Engineer: The target is a bacteriocin immunity protein from Leuconostoc: MNSQKQQLWDNMSVLVTDNTLSEMEKEILGIANKALRGGLDEEMIAIDLKHELSFLSSNQPLSKNMGPFLTELSRLYLDYDRRDNMSI

The starting antibody Fv is: VH: QITLKESGPTLVKPTQTLTLTCTFSGFEQWLRFGAVSWIRQPPGKALEWLASINSRDGKSYNPSLKSRLTVTKDTSKNQVVLTMTNMDPVDTATYYCARETGSQIGYWGQGTLVTVSS VL: DIQMTQSPSSLSTSVGDRVTITCRASQDISNILAWYQQKPGKAPKLLIYDATRLLSGVASRFSGSGSGTDFTFTISSLQPEDVATYFCQQGYSTPFTFGQGTKLEIK

The two are predicted to dock like this:
């Protein structure tokens, strides 16, 4: 796992305790954090986490501090997967 | 380490009810995605998705089999149970317990062959 | 239900050859298409999701392309360990449905 991805997950571990988050947001991040500590594949965690947060955001606006996290999550795991399809 | 393991009878007579238990560990079920699902594969044939259940007891069934299927969970035991009524020889297949990852299946059990025969 | 039609049903080719397998959906499924490898007596293994995205730890010789209804799976240079059955799966709507598979052999 590269340093940008590690920083993302470190930021999530702090964000999960942010009292400005909704209870649903904290629960979703808590599940991801527990899965990561349990040794699950972080790319599969990222897939499920993106889907959970996207579903949540379709029903209500995400908390202010969640927006930058979701943006970075999508960038890092999308960029990793696009390696084989990039035209350079 | 992620594990899913199917348990239950390997031989069932026609008309009987099949009950399979999936015991899983090493992962958490997500709220809406990442459900535990049941998928079967008849010998030499395509996989067939049967049912899924998530941590919020949200259930989804294959419509072609819905009248015969029930999926339940026991979160305290990390178990998911599939019940399939009125078994027939055409239901002979390997039955897999699996964990969905997004819109696909990221983790699979080893499968259990269930033979339906008199 | 969305039907997945896969071709060819079997393929025999040489080590180092390029392998191409196609999958067609009975309706537009966007890019919500996965590819699996299954060896005899084993559970399937997910290789590719969202039509083109290779899971970490999957060899870079595997790739996928397509969107809508027509999808392609490619092995750029076949290796002996790639002998297996390969199949697609749509995740656009439940029930999830699978192609019949392509049995890949080395001649």
């Amino acid at each position: 796992m590269n340093s940008q991805k590690q920083q993302l997950w470190d930021n999530m571990s702090v964000l999960v305790t942010d009292n400005t988050l909704s209870e649903m947001e904290k629960e979703i991040l808590g599940i991801a954090n527990k899965a990561l500590r349990g040794g699950l594949d972080e790319e599969m965690i990222a897939i499920d986490l993106k889907h959970e947060l996207s579903f949540l955001s379709s029903n209500q606006p995400l908390s202010k501090n969640m927006g930058p996290f979701l943006t970075e999550l999508s960038r890092l795991y999308l960029d990793y997967d696009r390696r084989d399809n990039m035209s350079i | 380490q992620i594990t899913l393991k199917e348990s239950g009878p390997t031989l069932v007579k026609p008309t009987q009810t099949l009950t399979l238990t999936c015991t899983f560990s090493g992962f958490e079920q997500w709220l809406r995605f990442g459900a535990v699902s049941w998928i079967r594969q008849p010998p030499g044939k395509a996989l067939e998705w049967l049912a899924s259940i998530n941590s919020r007891d949200g259930k989804s069934y294959n419509p072609s089999l819905k009248s015969r299927l029930t999926v339940t969970k026991d979160t305290s035991k990390n178990q998911v149970v599939l019940t399939m009524t009125n078994m027939d020889p055409v239901d002979t297949a390997t039955y897999y317990c699996a964990r969905e990852t997004g819109s696909q299946i990221g983790y699979w059990g080893q499968g259990t062959l269930v033979t339906v025969s008199s | 239900d969305i039907q997945m039609t896969q071709s060819p049903s079997s393929l025999s080719t040489s080590v180092g050859d390029r392998v191409t397998i196609t999958c067609r959906a009975s309706q537009d499924i966007s890019n919500i298409l996965a590819w699996y490898q299954q060896k005899p007596g084993k559970a399937p293994k997910l290789l590719i999701y969202d039509a083109t995205r290779l899971l970490s730890g999957v060899a870079s010789r595997f790739s996928g392309s397509g969107s809508g209804t027509d999808f392609t799976f490619t092995i750029s240079s076949l290796q002996p360990e790639d002998v297996a059955t390969y199949f697609c799966q749509q995740g656009y709507s439940t029930p999830f449905t699978f192609g019949q598979g392509t049995k890949l052999e080395i001649k």

How does it sit?

Analyst: Mostly against helices. I number each chain sequentially and mark binder residues heavy or light. In CDR-H1, heavy Trp30 lies among target Ile31, Ile45 and their neighbours. From CDR-H3, heavy Arg99 pairs with target Asp48, while heavy Thr101 and light Tyr49 meet target Ile47. All structures and outcomes come from comparing predicted interfaces, not from measurement.

Engineer: What does the first round, heavy R32W with light Y49A, do?

Analyst: It scores far below the start. Heavy Arg32 in CDR-H1 originally contacts target Glu52 and Phe55, and light Tyr49, a framework residue, covers target Ile47. The variant has no reliable pose, and neither replacement can be blamed alone.

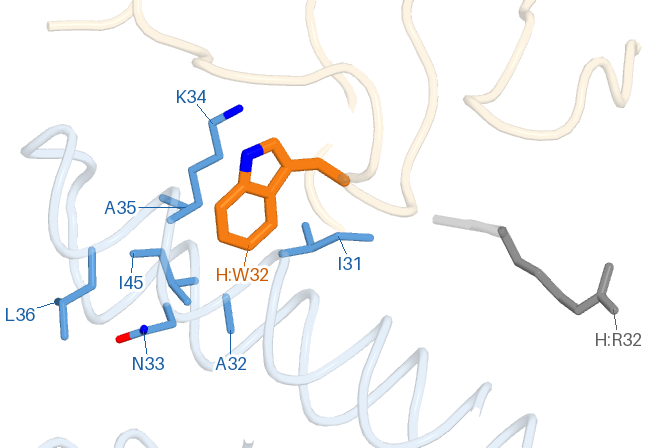
Heavy R32W is overlaid on the earlier pose near target Ile31 and Lys34, with the old side chain gray, the new orange and target residues blue. Throughout, dashed lines are the polar contacts of just the one model drawn; a bond that most other predictions lack is treated as absent in the text.

Engineer: And heavy W30K?

Analyst: It is predicted to be strongly deleterious. The tryptophan ring rests on hydrophobic side chains and hydrogen-bonds to target Asp48. Lysine leaves the placement uncertain, probably because a flexible, charged chain cannot fill that space.

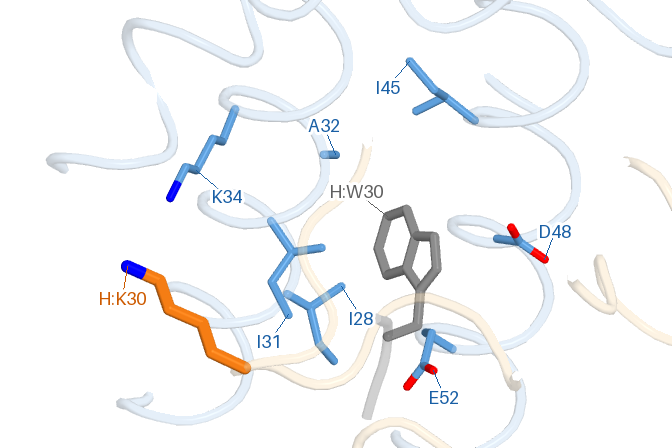
Heavy W30K is overlaid on the earlier pose near target Ile31, Ile45 and Asp48.

Engineer: What about heavy G102N, in CDR-H3?

Analyst: Predicted binding weakens sharply. The glycine backbone hydrogen-bonds to target Asp48, and a side chain may crowd that approach, though there is no dependable pose to check.

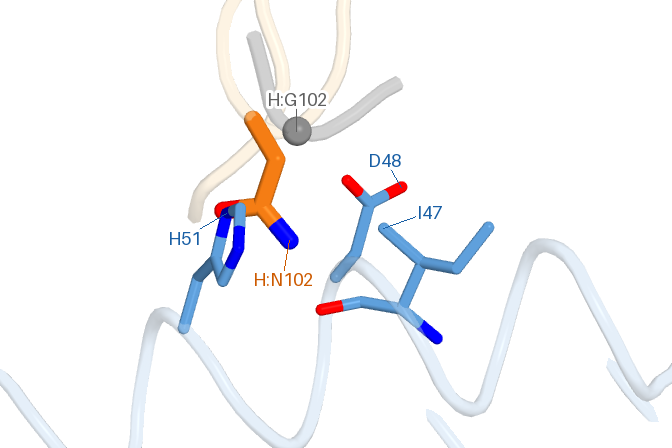
Heavy G102N appears on the earlier pose beside target Ile47, Asp48 and His51.

Engineer: Heavy R99Q?

Analyst: That is expected to reduce affinity. Neutral glutamine cannot reproduce the salt bridge to target Asp48, which may be why no clear pose emerges.

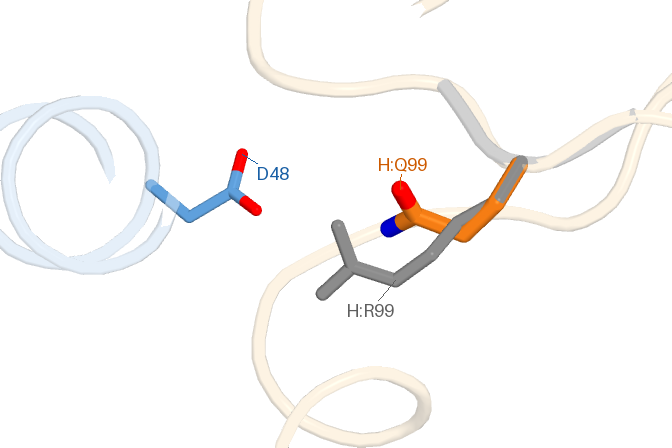
Heavy R99Q is laid onto the earlier pose beside target Asp48.

Engineer: How does light R53G fare in CDR-L2?

Analyst: It is predicted to be neutral. Contact with target Leu78 goes, as does the hydrogen bond from light Ser56 to target Glu43, so both seem dispensable here.

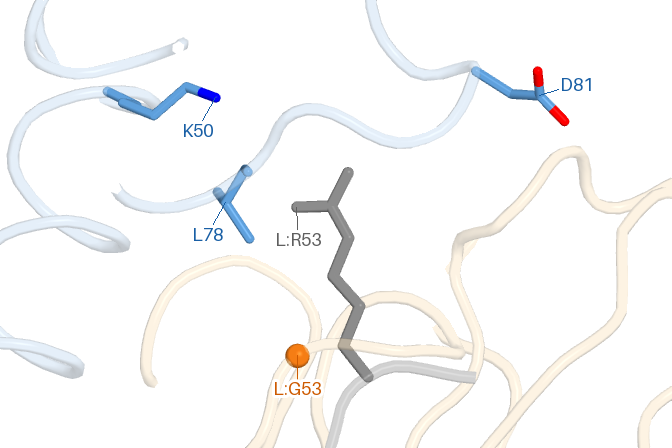
Light R53G is shown with target Lys50, Leu78 and Asp81.

Engineer: And heavy W30N?

Analyst: It scores below the start. Asparagine can hydrogen-bond but, like lysine, lacks the broad ring and yields no trustworthy pose. That suggests tryptophan's packing matters.

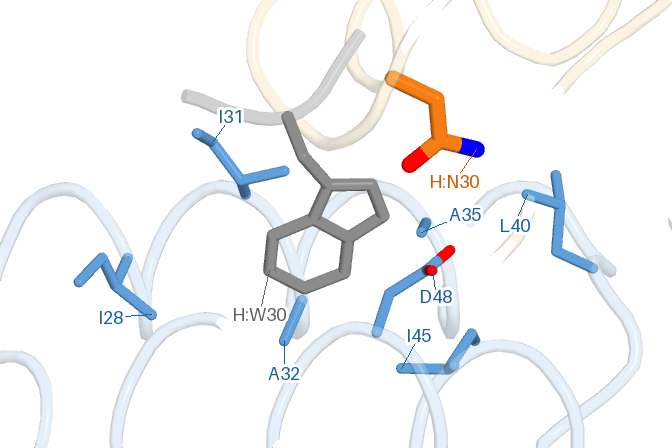
Heavy W30N is overlaid on the earlier pose near target Ile31, Ala35 and Asp48.

Engineer: What happens with heavy T101D?

Analyst: Expected affinity falls steeply. Threonine sits against target Met44 and Ile47. The variant cannot be placed reliably, but a carboxylate probably suits neither that hydrophobic patch nor nearby target Asp48.

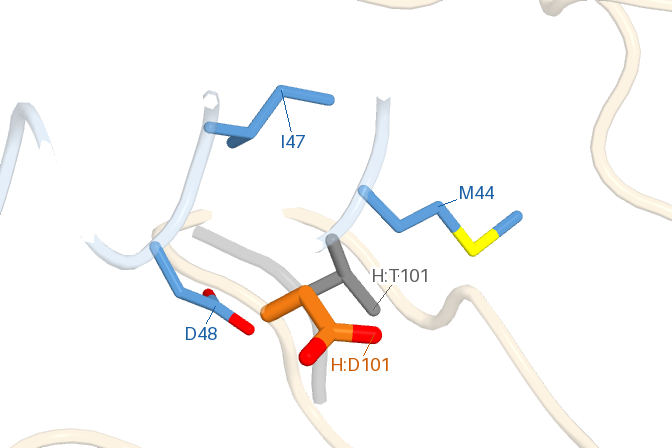
Heavy T101D appears on the earlier pose with target Met44, Ile47 and Asp48.

Engineer: Heavy Q29D, in CDR-H1?

Analyst: It is predicted to be beneficial and becomes the running best. Glutamine only grazes target Ile31, whereas aspartate rests against it and forms a salt bridge with target Lys34, plausibly explaining the gain. Heavy Gly34 and Ser55 also gain hydrogen bonds to target Glu52, while heavy Trp30 gives up some packing.

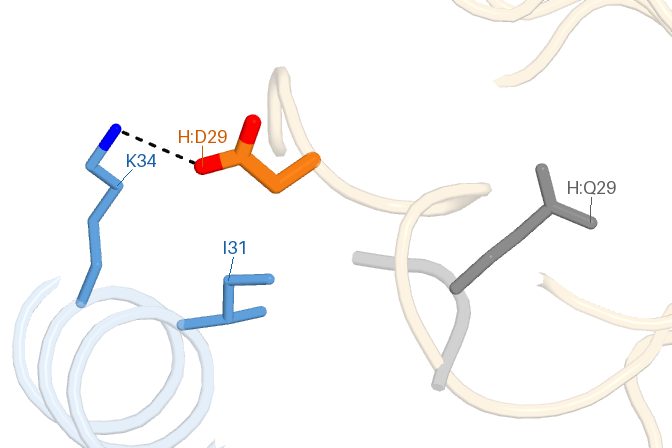
Heavy Q29D is shown near target Ile31 and Lys34, with the old binder laid onto the new pose.

Engineer: What does light L54R do on that background?

Analyst: It scores level with the running best and is not kept. Either side chain at this CDR-L2 position merely brushes target Glu43, and no salt bridge forms.

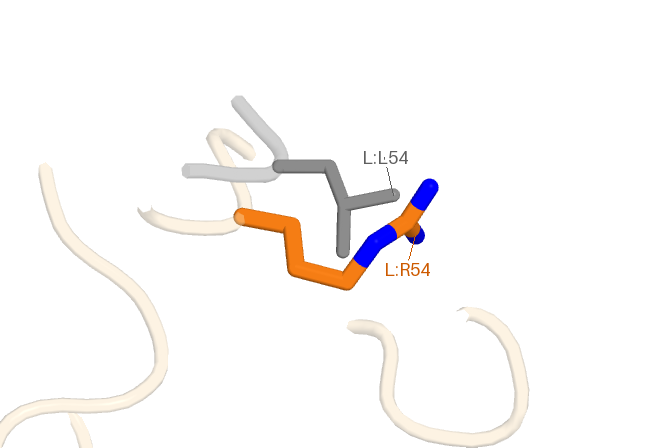
Light L54R is shown with no target residue close enough to draw.

Engineer: And heavy G34Y?

Analyst: It is predicted to weaken binding greatly. This CDR-H1 glycine bonds to target Glu52 through its backbone. A bulky ring may distort the loop, though the variant's pose is unresolved.

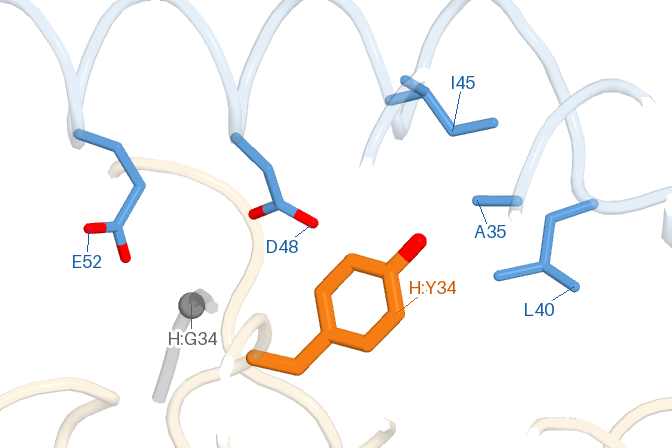
Heavy G34Y is overlaid on the earlier pose near target Ile45, Asp48 and Glu52.

Engineer: Next door, heavy F33K?

Analyst: That is expected to enhance affinity, and it joins heavy Q29D in the running best. Phenylalanine lies against target Ile31, Asp48 and Glu52. Lysine keeps the hydrophobic contact and forms salt bridges with both acids, probably a better chemical match. Heavy Trp30 gains target Ala35 and Leu40, although heavy Glu28 loses its bridge to target Lys34.

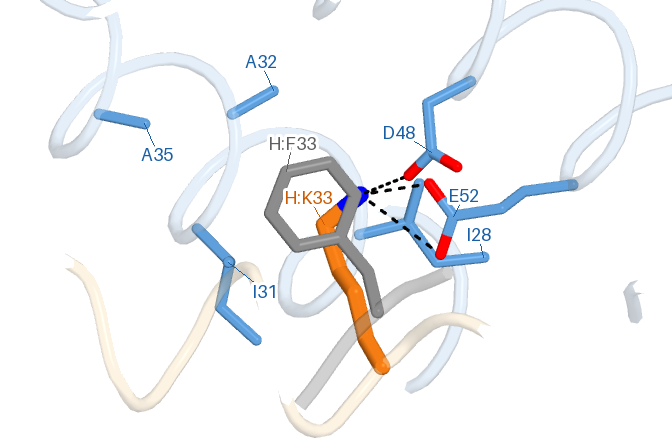
Heavy F33K is shown with target Ile31, Asp48 and Glu52.

Engineer: How about heavy S103Y, in CDR-H3?

Analyst: The prediction is neutral, so serine stays. Tyrosine leans on target His51, which serine hardly reaches, but heavy Lys33 loses packing against target Glu52. The two effects may cancel.

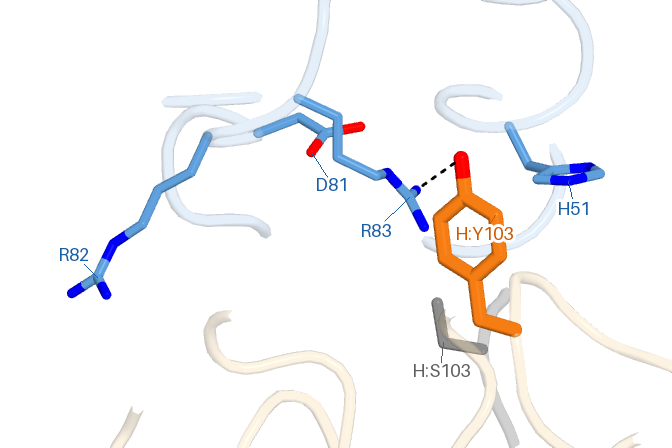
Heavy S103Y is shown with target His51, Asp81 and Arg82.

Engineer: Heavy W30L together with light D50R?

Analyst: The pair scores far below the running best. Heavy Trp30 contacts target Ile31, Ala35, Leu40 and Asp48, while light Asp50 in CDR-L2 only skims target Leu78 and Asp79. No convincing pose remains. Harm from losing the ring would fit earlier rounds, but this one does not isolate it.

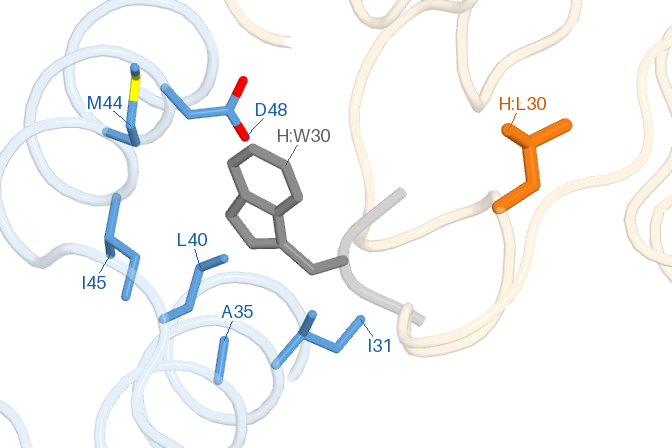
Heavy W30L is laid onto the earlier pose near target Ile31, Ala35 and Leu40.

Engineer: And light R53V with light Y92D?

Analyst: Together they are predicted to strengthen binding, and both enter the running best. Light Arg53 by now sits near target Lys5, so valine may relieve repulsion, a contact not seen when glycine was neutral there. Valine makes no lasting contact, nor does either residue at light position 92 in CDR-L3, so the credit cannot be divided.

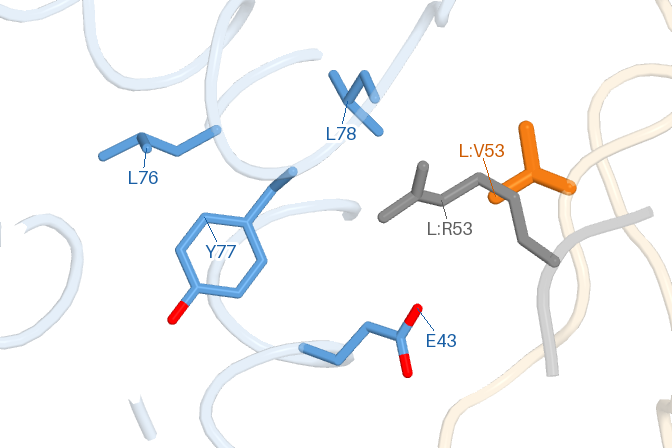
Light R53V is shown with target Glu43, Tyr77 and Leu78.

Engineer: What about heavy R99S with light Y49W?

Analyst: That combination is predicted to be severely deleterious. Serine cannot form the salt bridge to target Asp48, and tryptophan may fit less well than tyrosine against target Ile47. The pose is uncertain, and either could be responsible.

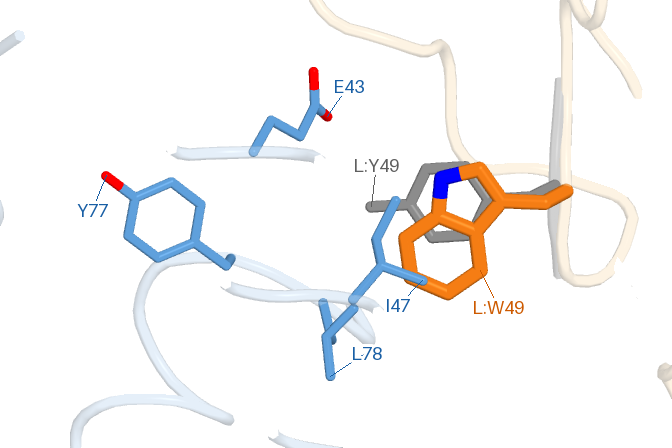
Light Y49W appears on the earlier pose near target Glu43, Ile47 and Leu78.

Engineer: Heavy K33L?

Analyst: It scores below the running best. At this stage heavy Lys33 touches only target Ile31, without its earlier salt bridges. Leucine also reaches target Asp48 and Glu52, and the pose shifts, adding polar contacts elsewhere but pulling heavy Trp30 off target Ile31 and Asp48. That loss may outweigh the gains, and leucine, like phenylalanine, may suit the acidic surroundings less well.

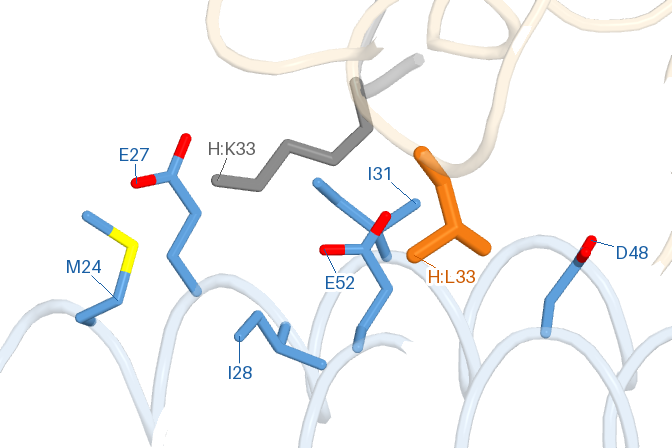
Heavy K33L is shown with target Ile31, Asp48 and Glu52.

Engineer: Which design ranks highest overall?

Analyst: The one carrying heavy Q29D and F33K with light R53V and Y92D, which scores far above the start and has a confidently predicted interface: VH: QITLKESGPTLVKPTQTLTLTCTFSGFEDWLRKGAVSWIRQPPGKALEWLASINSRDGKSYNPSLKSRLTVTKDTSKNQVVLTMTNMDPVDTATYYCARETGSQIGYWGQGTLVTVSS VL: DIQMTQSPSSLSTSVGDRVTITCRASQDISNILAWYQQKPGKAPKLLIYDATVLLSGVASRFSGSGSGTDFTFTISSLQPEDVATYFCQQGDSTPFTFGQGTKLEIK

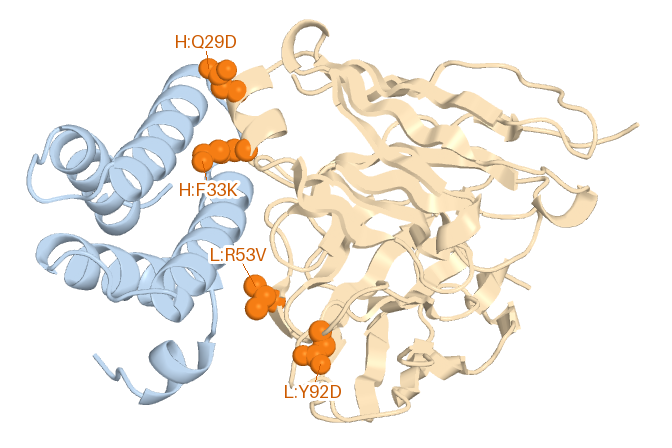
The final complex shows the target in pale blue, the binder in pale orange and side chains that differ from the start as orange spheres.

Engineer: So what does this target want from a binder?

Analyst: The predictions favor tryptophan at heavy 30 against target Ile31, Ala35 and Leu40, and arginine at heavy 99 opposite target Asp48. They prefer an acid at heavy 29 for target Lys34, and lysine over phenylalanine or leucine at heavy 33. Target Met44 and Ile47 are covered by uncharged side chains: heavy Thr101 and Tyr107, and light Tyr49 and Leu55. Light Val53 and Asp92 are favored as a pair.

They argue against removing the ring at heavy 30 or the charge at heavy 99, putting an acid at heavy 101, or enlarging heavy Gly34 and Gly102.